Redesigning a minibinder against a Lachnospiraceae phage integrase family protein

The starting design is a minibinder of 63 residues whose two helices lie against a largely helical face of its target, a phage integrase family protein from Lachnospiraceae, or possibly one domain of it. All structures and binding outcomes here are computed, and none is measured.

Target sequence: MNKRTKALDEETYKWILSVMREGFTYHGVDYRANERIATVLILEYNLGLRVGDILNLTVDSFVKDCSRYRLDIYEQKMGKYRNFNVPDEVYQFIRDYAYEHNISPKSKLFLITERAVLKHLKVVCEFLKLTGIGSHSFRKVLINS

Starting design: MTEFSHQLDYEIYAAGAQLLERLARQTGDPELRRVYRRLGRRFRRRARRYLRLARRARRRRRQ

Modelled complex:
Amino acid sequence: MNKRTKALDEETYKWILSVMREGFTYHGVDYRANERIATVLILEYNLGLRVGDILNLTVDSFVKDCSRYRLDIYEQKMGKYRNFNVPDEVYQFIRDYAYEHNISPKSKLFLITERAVLKHLKVVCEFLKLTGIGSHSFRKVLINS
Amino acid sequence: MTEFSHQLDYEIYAAGAQLLERLARQTGDPELRRVYRRLGRRFRRRARRYLRLARRARRRRRQ
């Protein structure tokens, strides 16, 4: 299948997140701030995981290995276990999020469906007059990398 | 909050403010223009706050 989801540049990513975090009014409808969906997309952008796998993460998914943090996960779509290093700043961001929201280390960070993420993203993009953007746009998937 | 989190928030709201002003200039709908500009002013205030917080977190981390 060769239909390309438009890859996000860094500026467009930030535009979408700003509106998601703050909320907005469009055609007389108030769309509340949605920190949870914005955070899911931040993690997709920084970790390169699919939304479905982001939605299965817990704090315990991240383990300290020597001087760095690693993420060991089972990717549902691919049916494979993967591990990779996580930048300290991303790990700290996740820990701060869990602490602020009183999420235990064994609990899923985000109790929301992929469908809900996509619905909200669509409305935000309509408000900002952006086209060609889906959840996969947030993954920094480079053909040469 | 960490330097990464506050710096990210600054960048997010600064970028959003710029887009909203551009959209306000482009639209022919006066009500939508007012919505974009009102939200843009709020985003600029947020960006300034997060920039200060990011700078404070950076100094604490190095000290």
């Amino acid at each position: 299948m060769n239909k390309r989801t438009k890859a996000l540049d860094e500026e467009t990513y930030k535009w979408i997140l700003s509106v998601m975090r703050e909320g907005f009014t469009y055609h007389g409808v108030d769309y509340r701030a949605n920190e949870r969906i914005a955070t899911v997309l931040i993690l997709e952008y920084n970790l390169g995981l699919r939304v479905g796998d982001i939605l299965n993460l817990t704090v315990d998914s991240f383990v300290k290995d020597c001087s760095r943090y690693r993420l060991d996960i089972y990717e549902q779509k691919m049916g494979k276990y993967r591990n990779f290093n996580v930048p300290d700043e991303v790990y700290q961001f996740i820990r701060d999020y869990a602490y602020e929201h009183n999420i235990s280390p064994k609990s899923k960070l985000f109790l929301i469906t992929e469908r809900a993420v996509l619905k909200h993203l669509k409305v935000v993009c309509e408000f900002l007059k952006l086209t060609g953007i889906g959840s996969h746009s947030f993954r920094k998937v480079l053909i040469n990398s | 909050m960490t330097e990464f989190s506050h710096q990210l928030d600054y960048e997010i709201y600064a970028a959003g403010a710029q887009l909203l002003e551009r959209l306000a200039r482009q639209t022919g709908d006066p009500e939508l223009r007012r919505v974009y500009r009102r939200l843009g002013r709020r985003f600029r205030r947020r960006a300034r706050r997060y920039l200060r917080l990011a700078r404070r977190a950076r100094r604490r981390r190095r000290q």

Along the binder's first helix, Phe4 touches target Glu89, Asp9 and Glu11 form salt bridges with target Arg21 and Lys14, and Ile12 rests against target Lys14, Leu17 and Ser18. Further along, the binder's Leu19, Leu20 and Leu23 cover a patch formed by the target's Trp15, Phe127, Leu128 and Lys129. From the second helix, Val35, Tyr36 and Leu39 gather around target Phe127, while Arg42, Phe43 and Arg46 meet target Glu22. Each design changes the running best, initially this starting sequence, and is compared with it.

The Ile12→Phe variant is predicted to bind more weakly than the running best. The binder's Ile12 lies against a target helix at Lys14, Leu17 and Ser18, and with phenylalanine there the complex has no reliable pose. A rigid ring may be too bulky for a space that suits a compact, branched side chain.

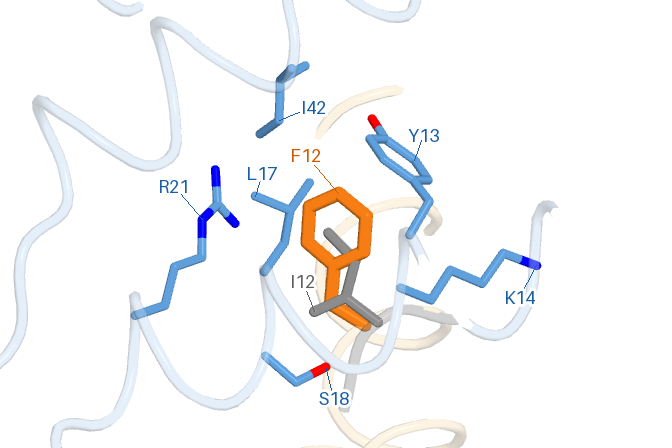
Ile12→Phe near target Lys14, Leu17 and Ser18, with the old side chain in gray, the new one in orange and target residues in blue. These views use one predicted model apiece and draw its polar contacts as dashes; the text goes by what most predictions agree on, which may be fewer bonds.

Leu23→Tyr leaves predicted affinity diminished versus the running best. The binder's Leu23 touches target Leu128 and Lys129, where a helix gives way to a loop. The tyrosine variant cannot be placed with confidence, so any explanation is tentative, but a longer side chain with a polar tip may fit poorly here.

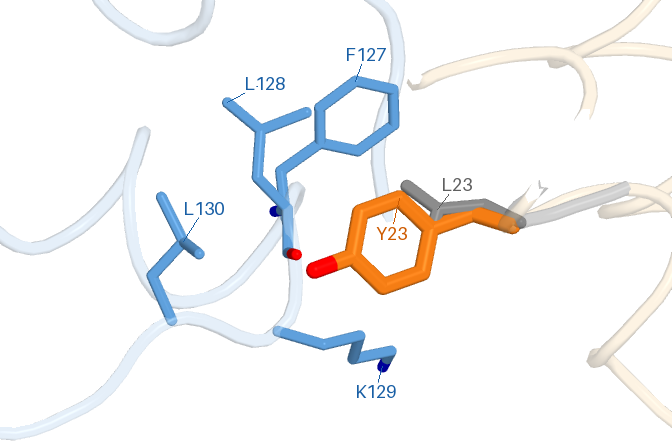
Leu23→Tyr, laid onto the earlier design's pose, near target Phe127, Leu128 and Lys129.

The computed outcome for Leu39→Arg, with the running best as the point of comparison, is a large loss. Leu39, on the binder's second helix, supplies a nonpolar contact with target Phe127. Arginine yields no dependable pose, plausibly because it brings a charge that needs water or a partner into a hydrophobic cluster.

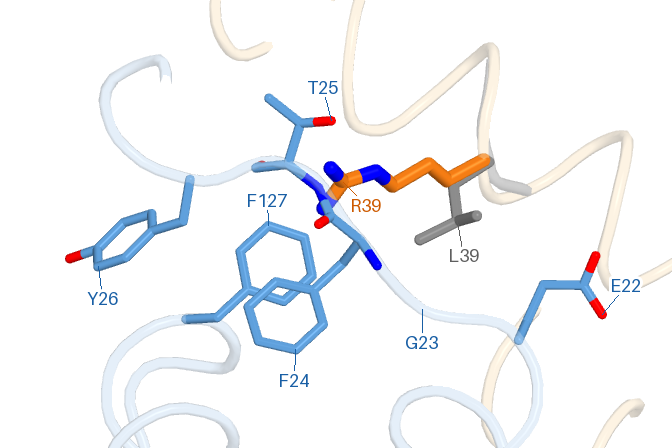
Leu39→Arg, laid onto the earlier design's pose, near target Glu22, Tyr26 and Phe127.

For the Arg22→His design, predicted binding persists essentially unchanged. The binder's Arg22 leans on target Trp15, whereas the shorter histidine makes no consistent contact with the target. Since that contact can go at no evident cost, it probably contributes little. With nothing gained, the running best keeps its arginine.

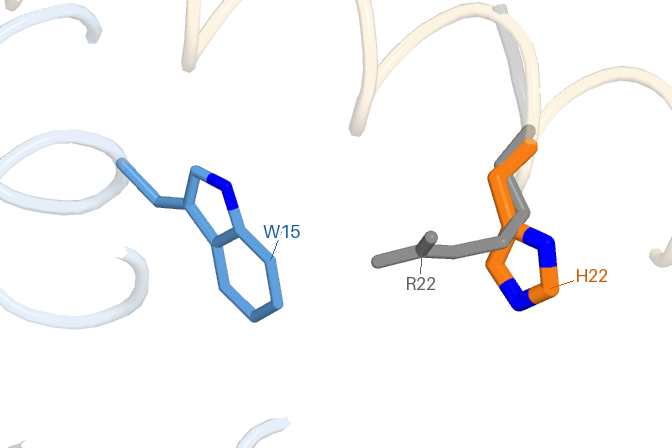
Arg22→His beside target Trp15.

Modeling suggests that, upon Tyr36→Met, the binder loses affinity for the target. Its Tyr36 both rests against target Phe127 and hydrogen bonds to that residue's backbone. Methionine is hydrophobic but has neither the ring nor the hydroxyl, and the variant's pose is uncertain. Either feature, or both, may help locate the second helix.

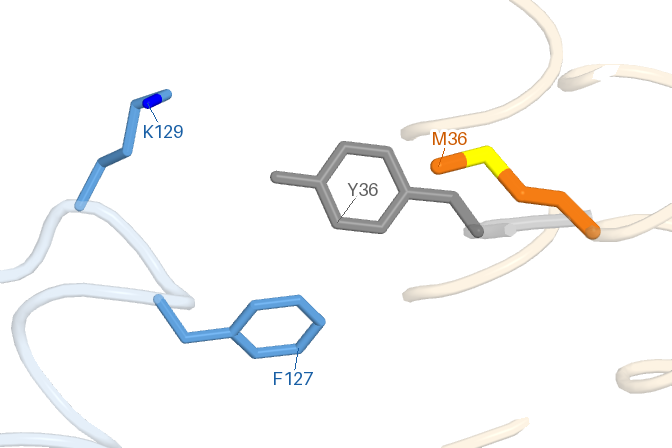
Tyr36→Met near target Phe127 and Lys129.

With Leu19→Arg in place, predicted binding rises. The binder's Leu19 touches target Trp15 and Leu128, and arginine keeps only the Trp15 contact. Elsewhere, binder Arg42 gains a hydrogen bond to the backbone of target Glu22, while binder Ala15 loses a backbone hydrogen bond to Trp15. These contacts do not clearly explain the gain, although arginine is well suited to lying along an aromatic ring, and the acidic target Glu11 is nearby. This design becomes the running best.

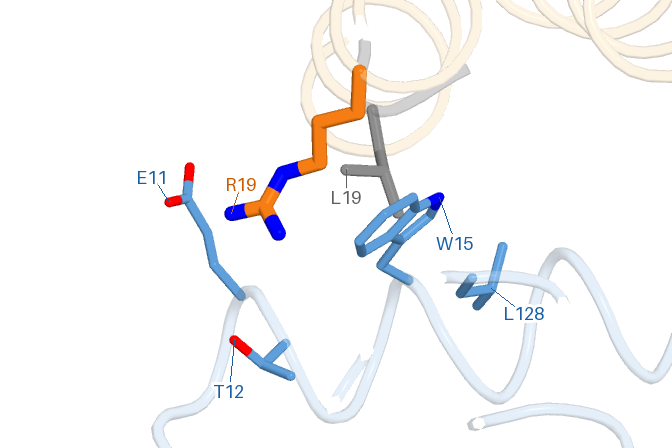
Leu19→Arg near target Glu11, Thr12, Trp15 and Leu128.

The Leu20→Met variant is expected to bind much more tightly than the running best. In the Arg19 background, the binder's Leu20 has no stable target contact, but methionine reaches both Trp15 and Leu128 of the target. Its flexible, unbranched chain seems to restore the hydrophobic cover that position 19 gave up. Binder Leu8 also picks up target Ile42, binder Tyr13 moves from target Glu22 to Arg21, and Arg42's new hydrogen bond disappears. Met20 is carried forward with Arg19.

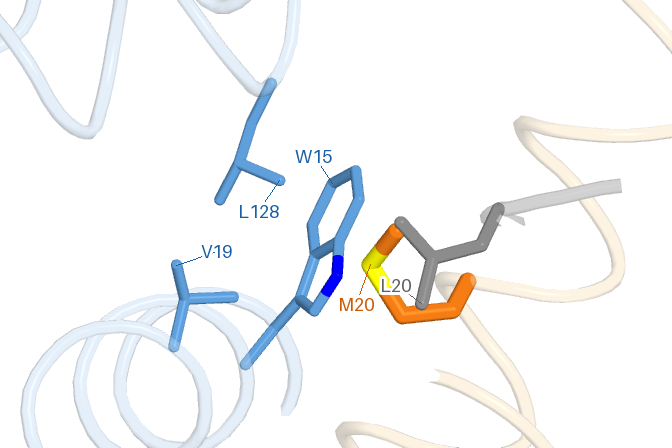
Leu20→Met near target Trp15, Val19 and Leu128.

Under Ile12→Tyr, modeled affinity is greatly diminished versus the running best. Tyrosine holds none of isoleucine's contacts with target Lys14, Leu17 and Ser18. The disruption spreads, as binder Met20 leaves target Leu128 and binder Arg19 loses the salt bridge it makes with target Glu11 in the running best. Together with the phenylalanine result, this suggests that an aromatic ring at position 12 prevents the helix from seating.

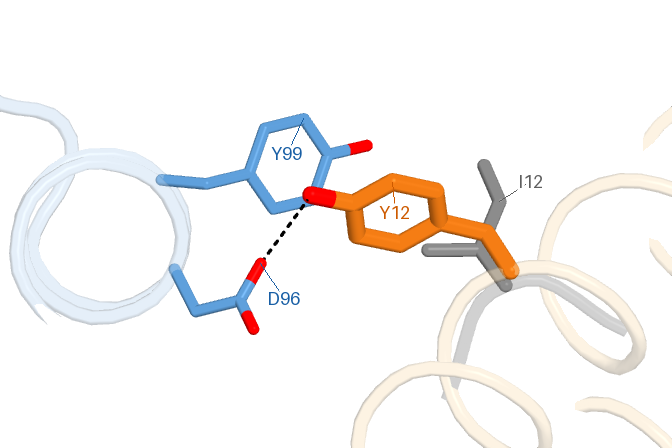
Ile12→Tyr, with the old binder laid onto the new pose, near target Asp96 and Tyr99.

The predicted outcome for Tyr13→Lys + Arg19→Phe, set against the running best, is a loss. Binder Lys13 trades tyrosine's packing against target Ser18 and Arg21 for a hydrogen bond to the Ser18 backbone and a salt bridge with target Glu22. Binder Phe19 touches target Trp15 and Leu128 but gives up arginine's salt bridge with Glu11 and hydrogen bond to Thr12. Meanwhile binder Met20 loses Trp15 and Leu128, so the new ring may be competing for its place. Neither change can be blamed alone.

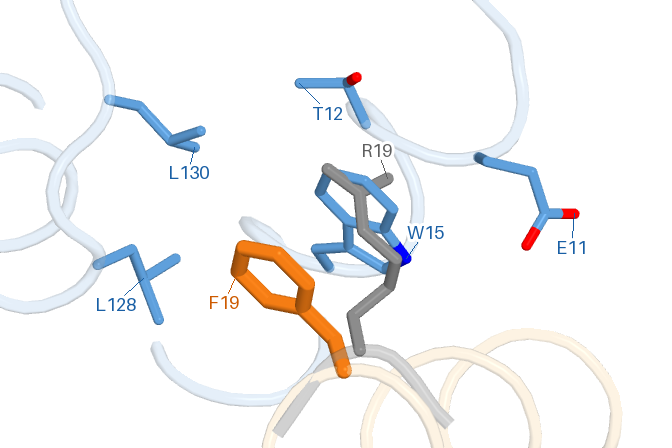
Arg19→Phe, from the Tyr13→Lys + Arg19→Phe design, near target Glu11, Thr12, Trp15 and Leu128.

For the Leu32→Trp variant, computed binding stays about where it is. The binder's Leu32 only grazes target Lys129, while tryptophan reaches target Tyr26 and Phe127. Binder Ala15 gains a contact with target Lys14, and binder Tyr13 loses one with Arg21. There is evidently room for a large ring, but added contact need not bring a predicted benefit, and Leu32 stays.

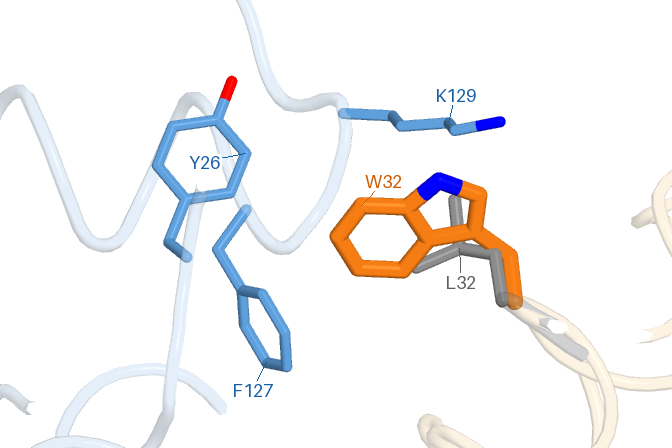
Leu32→Trp near target Tyr26, Phe127 and Lys129.

Modeling suggests that Leu23→Tyr, now made alongside Arg19 and Met20, costs the binder a great deal of affinity. Here the binder's Leu23 touches target Trp15 and Leu128. Tyrosine retains only Trp15, and binder Met20 also loses Leu128. The same change has now fared poorly in two backgrounds, which supports the idea that the ring crowds this hydrophobic patch.

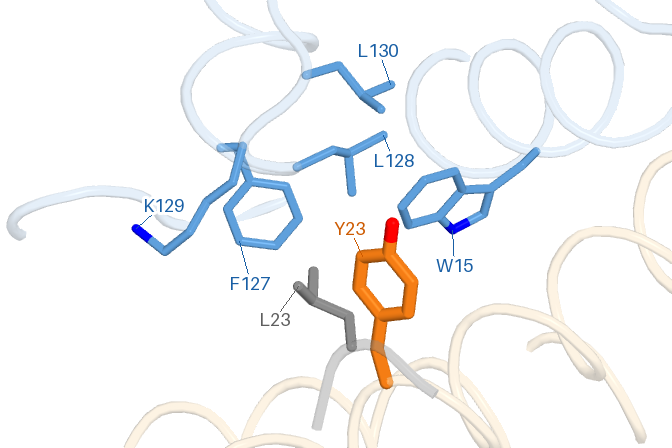
Leu23→Tyr near target Trp15, Phe127 and Leu128.

With Arg46→Tyr in place, predicted binding stays level. The binder's Arg46 forms a salt bridge with target Glu22, and tyrosine substitutes a hydrogen bond while still lying against that residue. Binder Arg42 loses its packing against Glu22, and binder Ala15 gains contacts with target Glu11 and Lys14. A neutral hydrogen bond donor appears to serve about as well as a charge here, and the running best is unchanged.

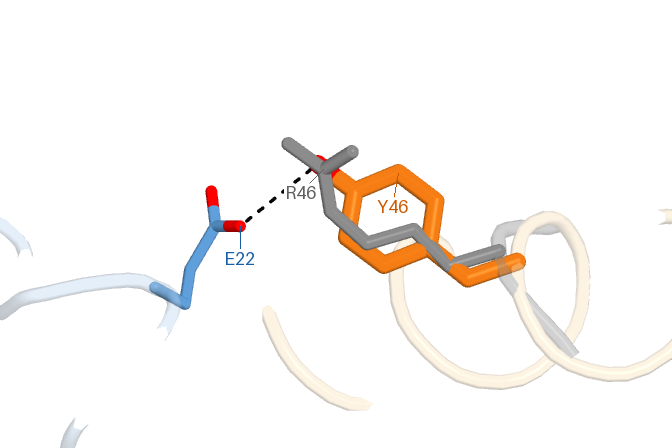
Arg46→Tyr beside target Glu22.

The Phe4→Trp + Ser5→Thr variant is predicted to bind more tightly than the running best. Near the start of the binder's first helix, Phe4 touches target Glu89 and Phe93, and the larger tryptophan extends that footprint to Asn46 and Val90. Binder Ser5 only brushes target Phe93 and Asp96, whereas threonine, with its extra methyl group, settles against Phe93. At the other end, binder Arg46 loses its packing against target Glu22. Fuller coverage around Phe93 probably explains the gain, though the credit cannot be divided between the changes. Both enter the running best.

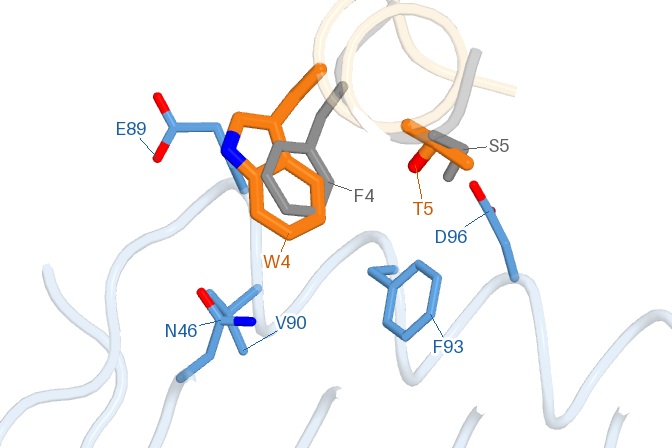
Phe4→Trp + Ser5→Thr near target Asn46, Glu89, Val90, Phe93 and Asp96.

Trp4→His leaves computed affinity lower than in the running best. Histidine keeps the contact with target Glu89 but loses Asn46, Val90 and Phe93. Binder Thr5 shifts from Phe93 to a hydrogen bond with target Asp96, and binder Leu8 now touches Phe93, without making up the difference. Position 4 appears to need a larger, more hydrophobic ring than histidine offers.

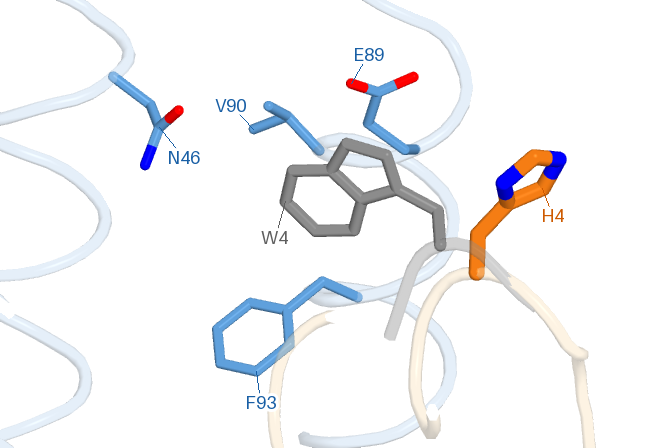
Trp4→His near target Asn46, Glu89, Val90 and Phe93.

The modeled outcome for Asp9→Ser, compared with the running best, is a wash. The salt bridge from binder Asp9 to target Arg21 becomes a hydrogen bond from serine, and binder Ala15 and Arg46 add packing against target Lys14 and Glu22, respectively. As at position 46, a polar partner seems sufficient without the charge. Asp9 is kept.

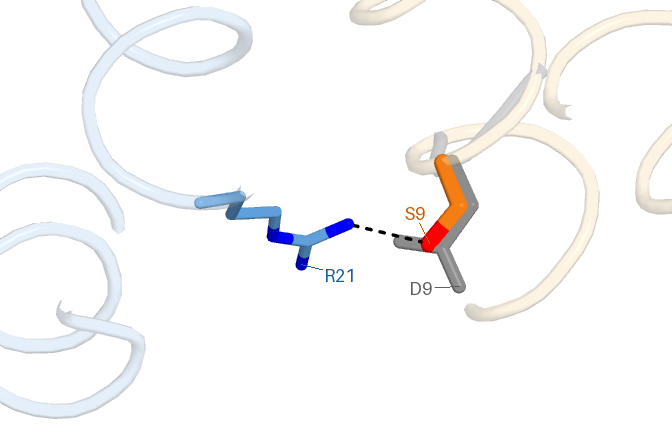
Asp9→Ser beside target Arg21.

For the Tyr13→Glu variant, binding to the target is predicted to deteriorate. The binder's Tyr13 lies against target Ser18 and Arg21, and glutamate replaces that packing with a salt bridge to Arg21. Some contacts form elsewhere, but binder Met20 and Leu23 both lose target Leu128, and binder Val35 loses Phe127. The ring may help hold the binder in a position that lets those distant hydrophobic contacts close, which a new charge pair does not do.

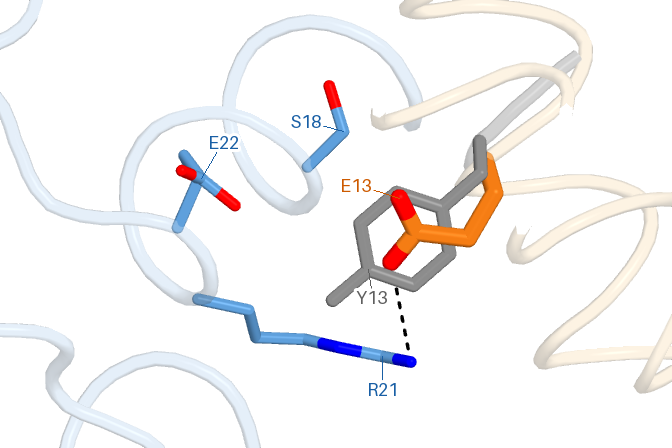
Tyr13→Glu near target Ser18, Arg21 and Glu22.

Modeling suggests that, upon Leu39→Asp + Phe43→Tyr, the binder loses affinity. Its Leu39 touches target Glu22 and Phe127, whereas aspartate makes no lasting contact. Binder Tyr43 keeps phenylalanine's contacts with target Ser18 and Glu22 but loses Val19. Binder Tyr13 gains a hydrogen bond to Glu22, yet Met20 comes away from target Trp15 and Leu128, and Leu23 from Leu128. The changes are not separated here, but the earlier arginine result fits the inference that position 39 tolerates charge poorly.

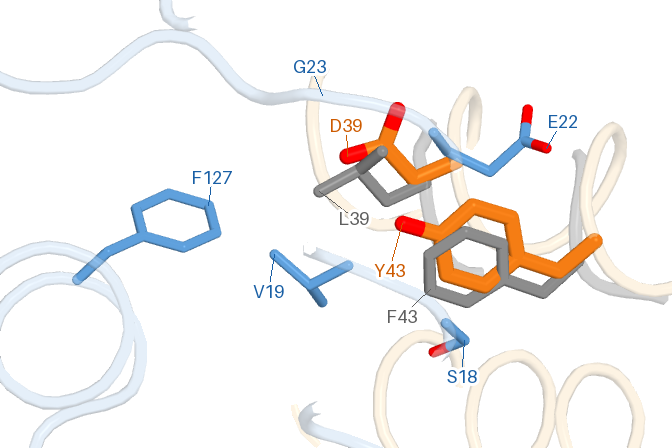
Leu39→Asp + Phe43→Tyr near target Ser18, Val19, Glu22 and Phe127.

The best design overall carries Phe4→Trp + Ser5→Thr + Leu19→Arg + Leu20→Met. It is predicted to bind far better than the starting design, and its interface is modeled with confidence.

Final design: MTEWTHQLDYEIYAAGAQRMERLARQTGDPELRRVYRRLGRRFRRRARRYLRLARRARRRRRQ

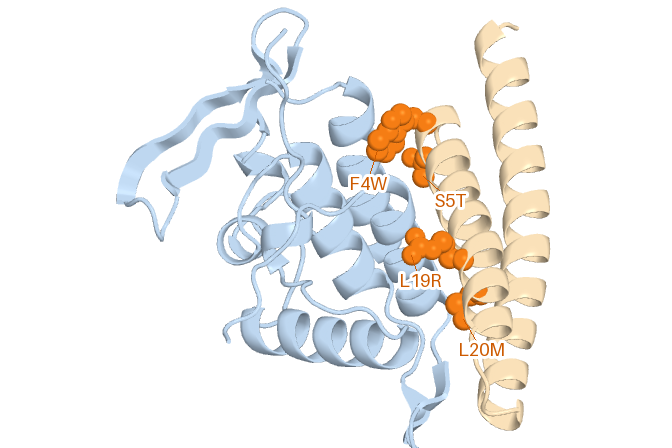
The whole final complex, with the target in pale blue, the binder in pale orange and the side chains that differ from the start as orange spheres.

The predictions favor a binder that covers the target's Trp15, Phe127 and Leu128 with well-fitted hydrophobic side chains: flexible methionine at binder position 20, leucines at 23 and 39, and tyrosine at 36, whose hydroxyl also reaches the Phe127 backbone. Arginine suits position 19, where it lies on target Trp15 and reaches Glu11 and Thr12. In the middle of the interface, the models prefer compact isoleucine at 12 and tyrosine at 13. Around target Val90 and Phe93, they favor tryptophan at binder position 4, paired with threonine at 5.

Binder positions 9 and 46 accept neutral polar partners for target Arg21 and Glu22, and positions 22 and 32 also show some latitude. The predictions argue against aromatic rings at 12 and 23, charge at 39, histidine at 4, methionine at 36 and glutamate at 13. They also warn against changes that draw binder Met20 away from target Leu128, a recurring feature of the designs predicted to bind more weakly, even when they gain a salt bridge elsewhere.